Engineer: The target is a lumazine-binding protein from Sphingomonadaceae: MTDLSNGFGDHAEIARLIGRYVDGARAGDSGPMREVFSDEATICGFLGPDKFAGPIEMLFAYVDGAGPSPDIVVSIRSIQCLDGIASAVVAARHWGGHDFEDILSFVKFGAEWKIVAKTFRLVA

The starting binder is a nanobody: QLQLVESGGGLVQAGGSMRLSCAASRPVLIFRVGWHRQAPGKQRELVAKISFVETDYADSVKGRFTISRDNTKNTVYLQMNSLKVEDTAVYYCAATVAFGSQTYWGQGTQVTVSS

This is the structural model for those sequences.
Amino acid sequence: MTDLSNGFGDHAEIARLIGRYVDGARAGDSGPMREVFSDEATICGFLGPDKFAGPIEMLFAYVDGAGPSPDIVVSIRSIQCLDGIASAVVAARHWGGHDFEDILSFVKFGAEWKIVAKTFRLVA
Amino acid sequence: QLQLVESGGGLVQAGGSMRLSCAASRPVLIFRVGWHRQAPGKQRELVAKISFVETDYADSVKGRFTISRDNTKNTVYLQMNSLKVEDTAVYYCAATVAFGSQTYWGQGTQVTVSS
């Protein structure tokens, strides 16, 4: 089964997953994020000089403990989809009063896409 | 807003061991936490810190002291082994939230090492 229009459907689904991730950041609530990250997902990056790396549960705990970011603004700079895998470059401003850049990796498990890795850096 | 309570200090014989605890009123994972000490007539100095997943130690305590964190109890520990008389000081817990400039301090706990 090959459907050349799947590229538009896959891009739209990746954007939707990013949206739920952002909903969690805005609310200071990991619930929406848990819906779109795989159980095996990881995070890796730096919060200033300090490494913040491990199971994605570290992001969830941080978000739940840090509180809402009602002024967060997110830009999806790129989405690249291949068959069953994808990546996205995402910029966030005003997340906890700071700006971040993410590279997100995605895998399709059966019929569902999930975020499997977040790598990030602090911009300001 | 953040309260830190140290405990576990007291009198110990040189060569002995002691564990200090710093209980926090909020989840400790979102803080950078450090132990500082101040001996009589000396400036307060950083002894050990834990920044999310990484630890760091003053040279004078490396190999003897271990900082650790229990997120379920919102507590940071300082395990002090092979204690020396020069480790005698008031030990303070300090915490800074990520990207915060304000440092919150505990009241301190006295550690006295006798020869």
């Amino acid at each position: 089964m090959t459907d050349l229009s799947n590229g538009f459907g896959d891009h739209a689904e990746i954007a939707r997953l990013i949206g739920r991730y952002v909903d969690g950041a805005r609310a200071g609530d990991s619930g929406p994020m848990r819906e779109v990250f795989s159980d095996e997902a990881t995070i890796c990056g730096f919060l200033g000089p300090d490494k913040f790396a491990g199971p994605i549960e570290m992001l969830f705990a941080y978000v739940d403990g840090a509180g809402p970011s009602p002024d967060i603004v997110v830009s999806i700079r790129s989405i690249q989809c291949l068959d069953g895998i994808a990546s996205a470059v995402v910029a966030a401003r005003h997340w906890g009063g700071h700006d971040f850049e993410d590279i997100l990796s995605f895998v399709k498990f059966g019929a569902e896409w999930k975020i499997v890795a977040k790598t990030f850096r602090l911009v300001a | 807003q953040l309260q830190l309570v140290e405990s576990g200090g007291g009198l110990v014989q040189a060569g002995g061991s002691m564990r200090l605890s710093c209980a926090a009123s909020r989840p400790v994972l979102i803080f950078r936490v450090g132990w500082h000490r101040q001996a009589p007539g000396k400036q307060r100095e950083l002894v050990a810190k834990i920044s999310f997943v990484e630890t760091d130690y003053a040279d004078s305590v490396k190999g003897r002291f271990t900082i650790s964190r229990d997120n379920t109890k919102n507590t940071v520990y300082l395990q002090m082994n092979s204690l020396k008389v020069e480790d005698t000081a008031v030990y303070y817990c300090a915490a800074t939230v990520a990207f915060g400039s304000q440092t919150y301090w505990g009241q301190g706990t006295q550690v006295t090492v006798s020869s």

What is the site like?

Analyst: It spans the target's strand residues L47, D50, K51, F52, A53, H98 and L122, loop residues G48 and P49, and helical residues M58, A61, Y62, G65 and A66. Numbering is sequential along each chain, not an antibody scheme. All structures and effects on binding here are computed, not measured.

Engineer: Does V53S, in the binder's CDR2, improve the fit to the target?

Analyst: Yes, predicted binding improves greatly. The start has no reliable placement, whereas S53 lies against target K51, F52 and A53, making a backbone-to-backbone hydrogen bond with K51 and another bond to A53's backbone. A small polar residue probably approaches this strand more easily than branched valine. This design becomes the incumbent, the base for further swaps.

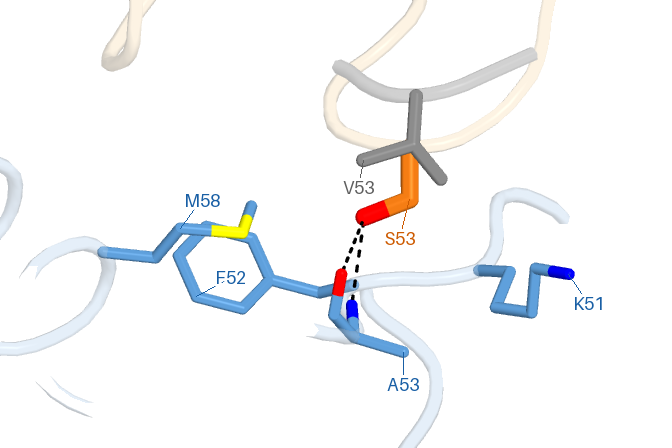
V53S, with the old side chain gray, the new one orange, and target K51, F52, A53 and M58 blue. The close-ups each come from a single predicted structure, whose polar contacts are dashed; the description keeps to bonds found in a majority of the models.

Engineer: Does F99E in CDR3 bring stronger binding than the incumbent's?

Analyst: No, predicted binding weakens sharply. The phenylalanine rests on target H98 and L122, and with glutamate the binder has no dependable pose. The likely cost is putting a charge where a nonpolar ring was packed.

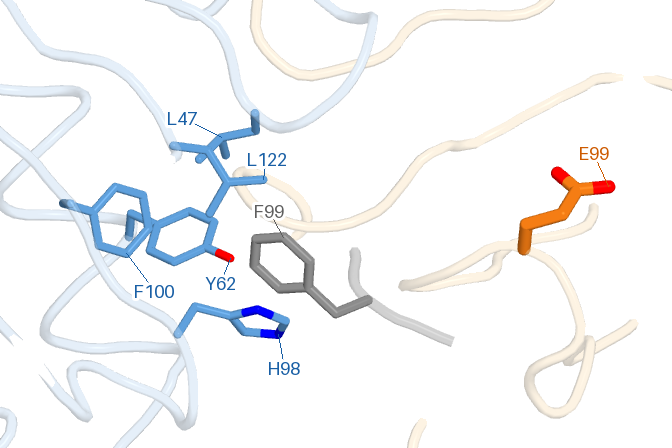
F99E laid onto the earlier design's pose, near target L47, H98 and L122.

Engineer: Do F52W, S53L and E54N, together in CDR2, do anything to binding?

Analyst: Yes, they are predicted to weaken it greatly, leaving no convincing complex. In the incumbent, binder F52 touches target L47, D50 and F52, while binder S53 and E54 hydrogen-bond to the target strand's backbone. Larger residues may crowd that strand, but no single swap can be blamed.

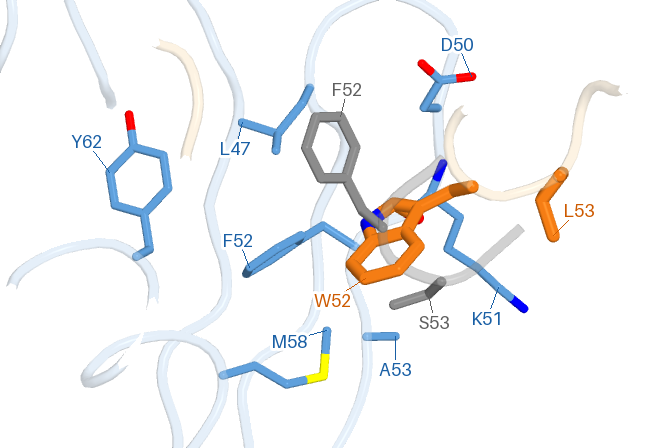
F52W and S53L beside target L47, D50, K51, F52 and A53.

Engineer: Is the design with P27Q in CDR1 plus S51Y and E54R in CDR2 tighter or looser than the incumbent?

Analyst: Far looser, by prediction, and its placement is uncertain. Beforehand, binder P27 meets target G65, and binder S51 and E54 both meet target D50. Arginine might seem a better neighbour for that aspartate than glutamate is, but any benefit is invisible in this combination.

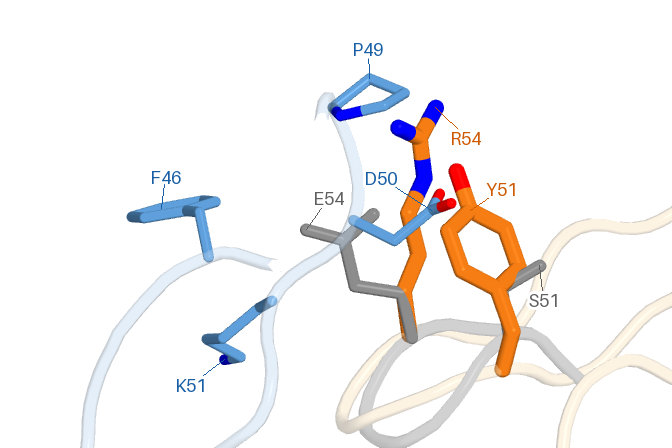
E54R and S51Y laid onto the earlier design's pose, near target P49, D50 and K51.

Engineer: Gain, loss or no change from F99L in CDR3?

Analyst: Essentially no predicted change. Leucine keeps the contacts with target H98 and L122 and adds L47. Binder A98 settles against target Y62, while binder E54 leaves target D50. Position 99 seems to need nonpolar bulk rather than a ring specifically. The incumbent stays, with F99.

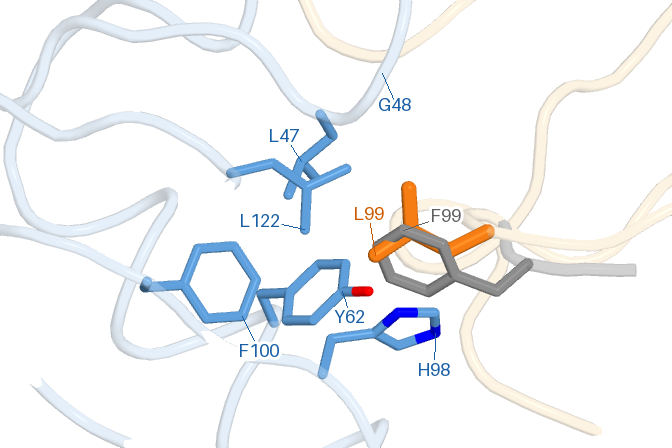
F99L among target L47, Y62, H98 and L122.

Engineer: What happens to binding if we go with A98D in CDR3?

Analyst: It is expected to get weaker. Alanine only grazes target Y62, and aspartate gains a hydrogen bond to target H98. However, binder L29 loses target Y62, and binder S53 loses both its backbone pairing with target K51 and its contact with target F52. The new bond apparently cannot repay those losses.

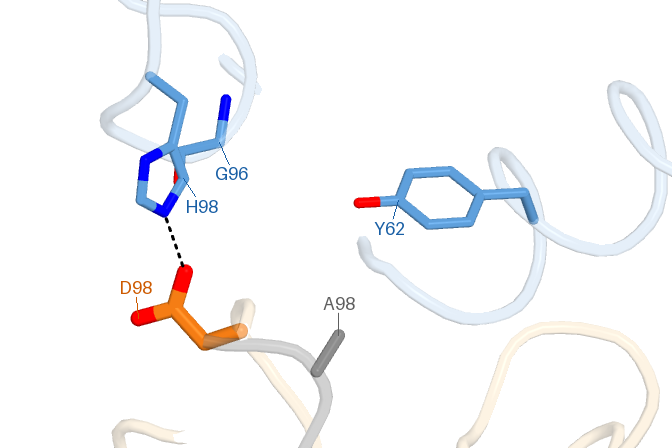
A98D near target Y62, G96 and H98.

Engineer: Do R26F in CDR1 and F52T and E54A in CDR2 improve complementarity?

Analyst: No, modelled binding is far worse, with no trustworthy pose. Binder R26 only brushes target G65, but the other swaps remove the ring lying on target L47 and F52 and the glutamate lying along target K51. Those are plausible causes, though this design cannot separate them.

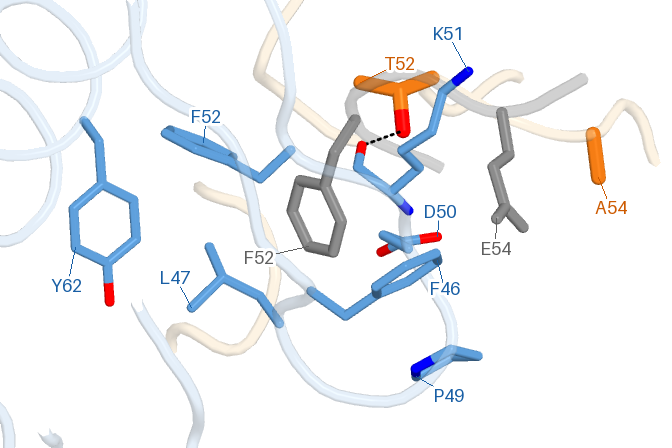
F52T and E54A beside target L47, D50, K51 and F52.

Engineer: Do S53T, E54G and F99L together make binding stronger than the incumbent's?

Analyst: No, computed binding falls steeply and the binder has no settled position. F99L alone is neutral, so suspicion falls on the CDR2 swaps, which alter the residues bonded to the backbone of target K51 and A53.

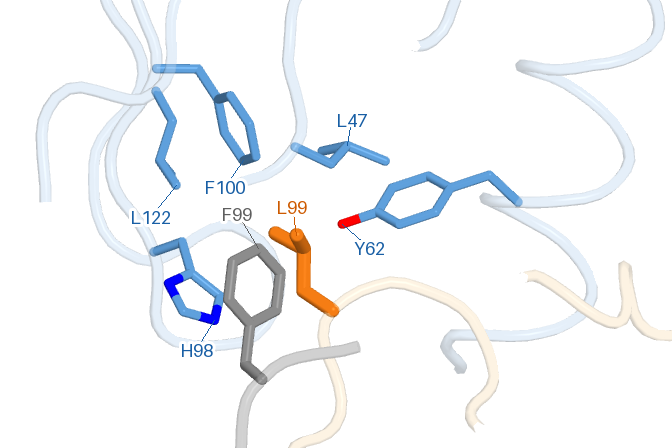
F99L with target L47, Y62, H98 and L122.

Engineer: Does P27E in CDR1 affect binding at all?

Analyst: Yes, it greatly weakens predicted binding. Glutamate touches target G65 as proline does, and binder F99 gains target L47. Yet binder S53 loses target F52, and binder E54 loses target D50 and its bond to the target's K51 backbone. Proline's rigidity may help seat the binder, with effects reaching CDR2.

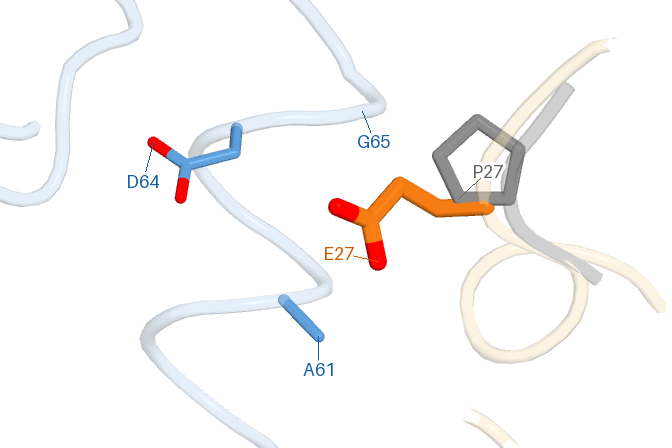
P27E near target A61, D64 and G65.

Engineer: Is the design with E54G alone a tighter or a looser binder?

Analyst: Much looser in the prediction, with no reliable docking. Despite the like charge of nearby target D50, the glutamate fits against D50 and K51 and bonds to K51's backbone. Glycine removes the side chain and probably slackens CDR2. This swap could by itself account for the loss in the earlier design containing it.

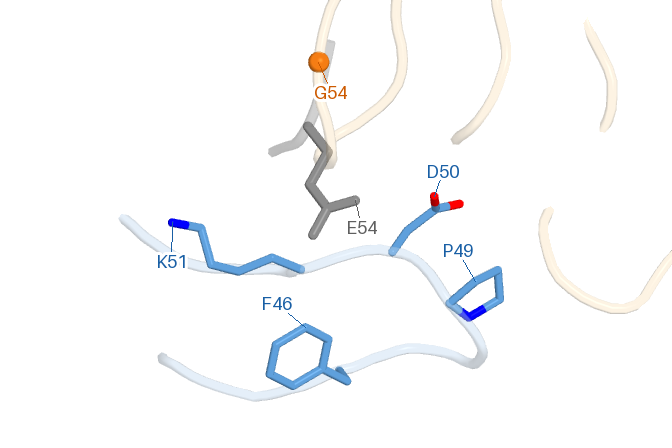
E54G beside target F46, P49, D50 and K51.

Engineer: Is L29V in CDR1 a gain, a loss or no change?

Analyst: A predicted gain. Leucine reaches target F52, M58, A61 and Y62, while valine keeps only A61 and Y62. Binder F52 gains target Y62, and binder F99 gains target L47. Binder S53 trades its packing and backbone pairing with target K51 for another hydrogen bond to that backbone, and binder R32 loses its bond to target L47's backbone. The shorter side chain may let the loops settle better, though these mixed changes give no clear explanation. This is the new incumbent.

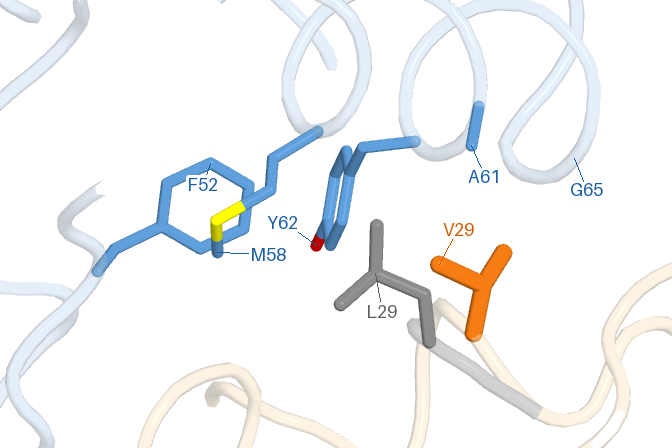
L29V with target F52, M58, A61 and Y62.

Engineer: What happens if we go with R32E in CDR1?

Analyst: Predicted binding gets much weaker, and no credible pose remains. Arginine forms a salt bridge with target D50, so reversing the charge probably turns attraction into repulsion.

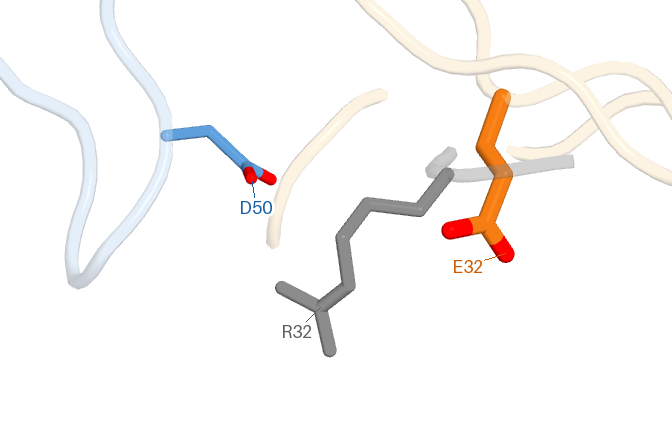
R32E beside target D50.

Engineer: Do I30L and F31L in CDR1, with F99L in CDR3, improve the fit?

Analyst: Yes, modelled binding improves. Binder residue 30 still covers target Y62, G65 and A66, residue 31 has no persistent target contact either way, and residue 99 still meets target L47, H98 and L122. Binder A98 gains target Y62, and binder S53 shifts its packing from target A53 to K51. Subtle shape changes may be responsible, but the credit belongs to the set. All three swaps enter the incumbent.

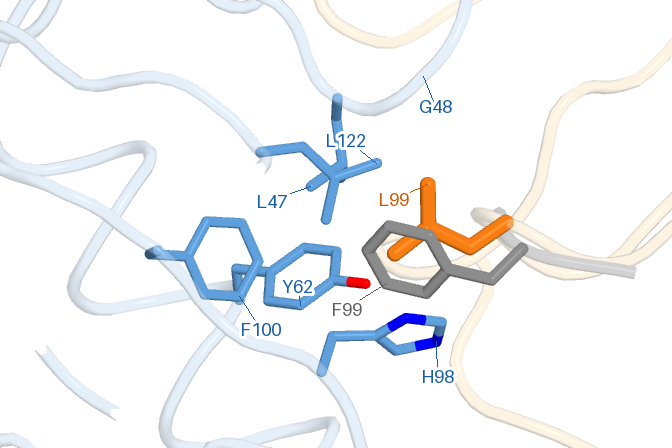
F99L near target L47, G48, Y62, H98 and L122.

Engineer: Does the binder swap F52I bring stronger binding than the incumbent's?

Analyst: No, predicted binding drops sharply and the pose becomes uncertain. The phenylalanine spans target L47, D50 and F52. Isoleucine is also hydrophobic, so the ring's flat shape and reach probably matter here.

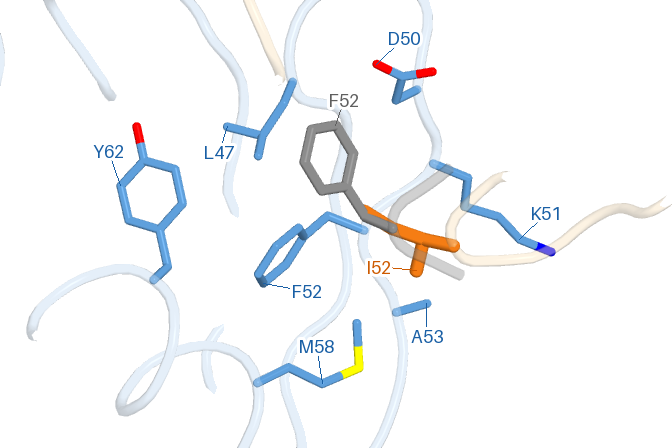
Binder F52I among target L47, D50, F52 and Y62.

Engineer: Does L30R in CDR1 do anything to binding?

Analyst: Yes, it is predicted to weaken it. Arginine touches target Y62, G65 and A66 just as leucine does, so the contacts don't explain the loss. A charge may be unwelcome on this largely nonpolar stretch of helix.

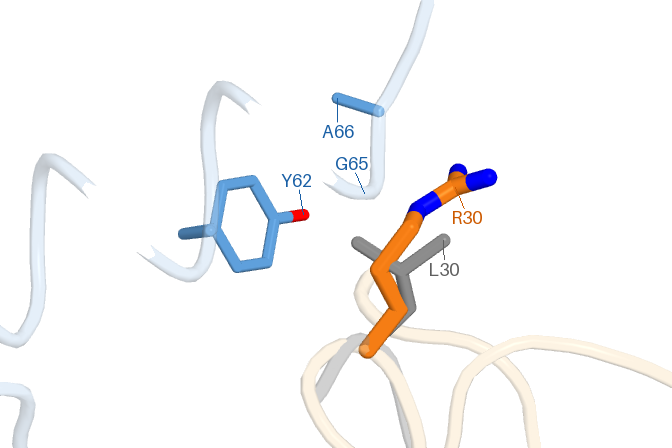
L30R against target Y62, G65 and A66.

Engineer: Relative to the incumbent, is the L30Y design tighter or looser?

Analyst: Far looser, as computed. Tyrosine keeps the same target neighbours, but binder P27 loses target G65 and binder V29 loses target Y62. The larger ring may lift that part of CDR1 off the helix.

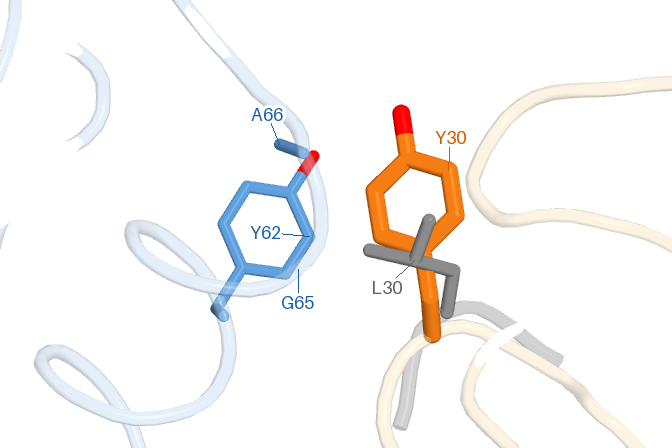
L30Y against target Y62, G65 and A66.

Engineer: Which design is best overall?

Analyst: The incumbent carrying V53S, L29V, I30L, F31L and F99L. Its interface is confidently modelled, and it is predicted to bind far better than the start. Its sequence is: QLQLVESGGGLVQAGGSMRLSCAASRPVVLLRVGWHRQAPGKQRELVAKISFSETDYADSVKGRFTISRDNTKNTVYLQMNSLKVEDTAVYYCAATVALGSQTYWGQGTQVTVSS

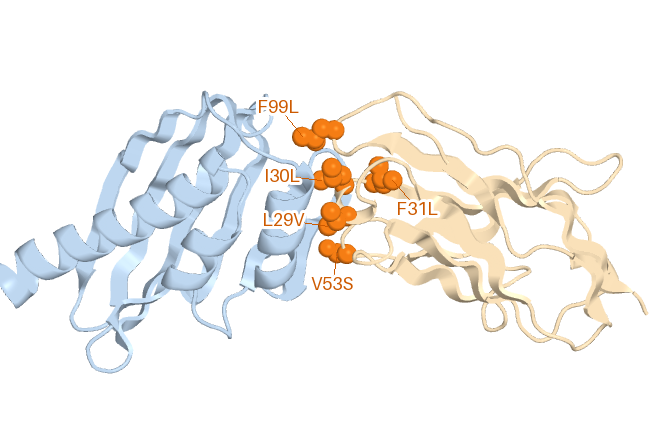
The whole final complex, with the target pale blue, the binder pale orange, and side chains that differ from the start as orange spheres.

Engineer: So what does this target want from a binder?

Analyst: Along the target's strand, the predictions favor binder phenylalanine at 52, a small polar serine at 53 bonding to the backbone, and two salt bridges: binder R32 to target D50 and, in the final design, binder E54 to target K51. Against the helix around target Y62 and G65, they favor proline at 27 and modest aliphatic side chains, valine at 29 and leucine at 30. In CDR3 they favor alanine at 98 and a hydrophobic leucine or phenylalanine at 99, against target L47, H98 and L122.

They disfavor acidic residues at binder positions 27, 32, 98 and 99, arginine or tyrosine at 30, isoleucine at 52, valine at 53 and glycine at 54. They also favor keeping the loops seated together over adding a local bond at the expense of contacts elsewhere.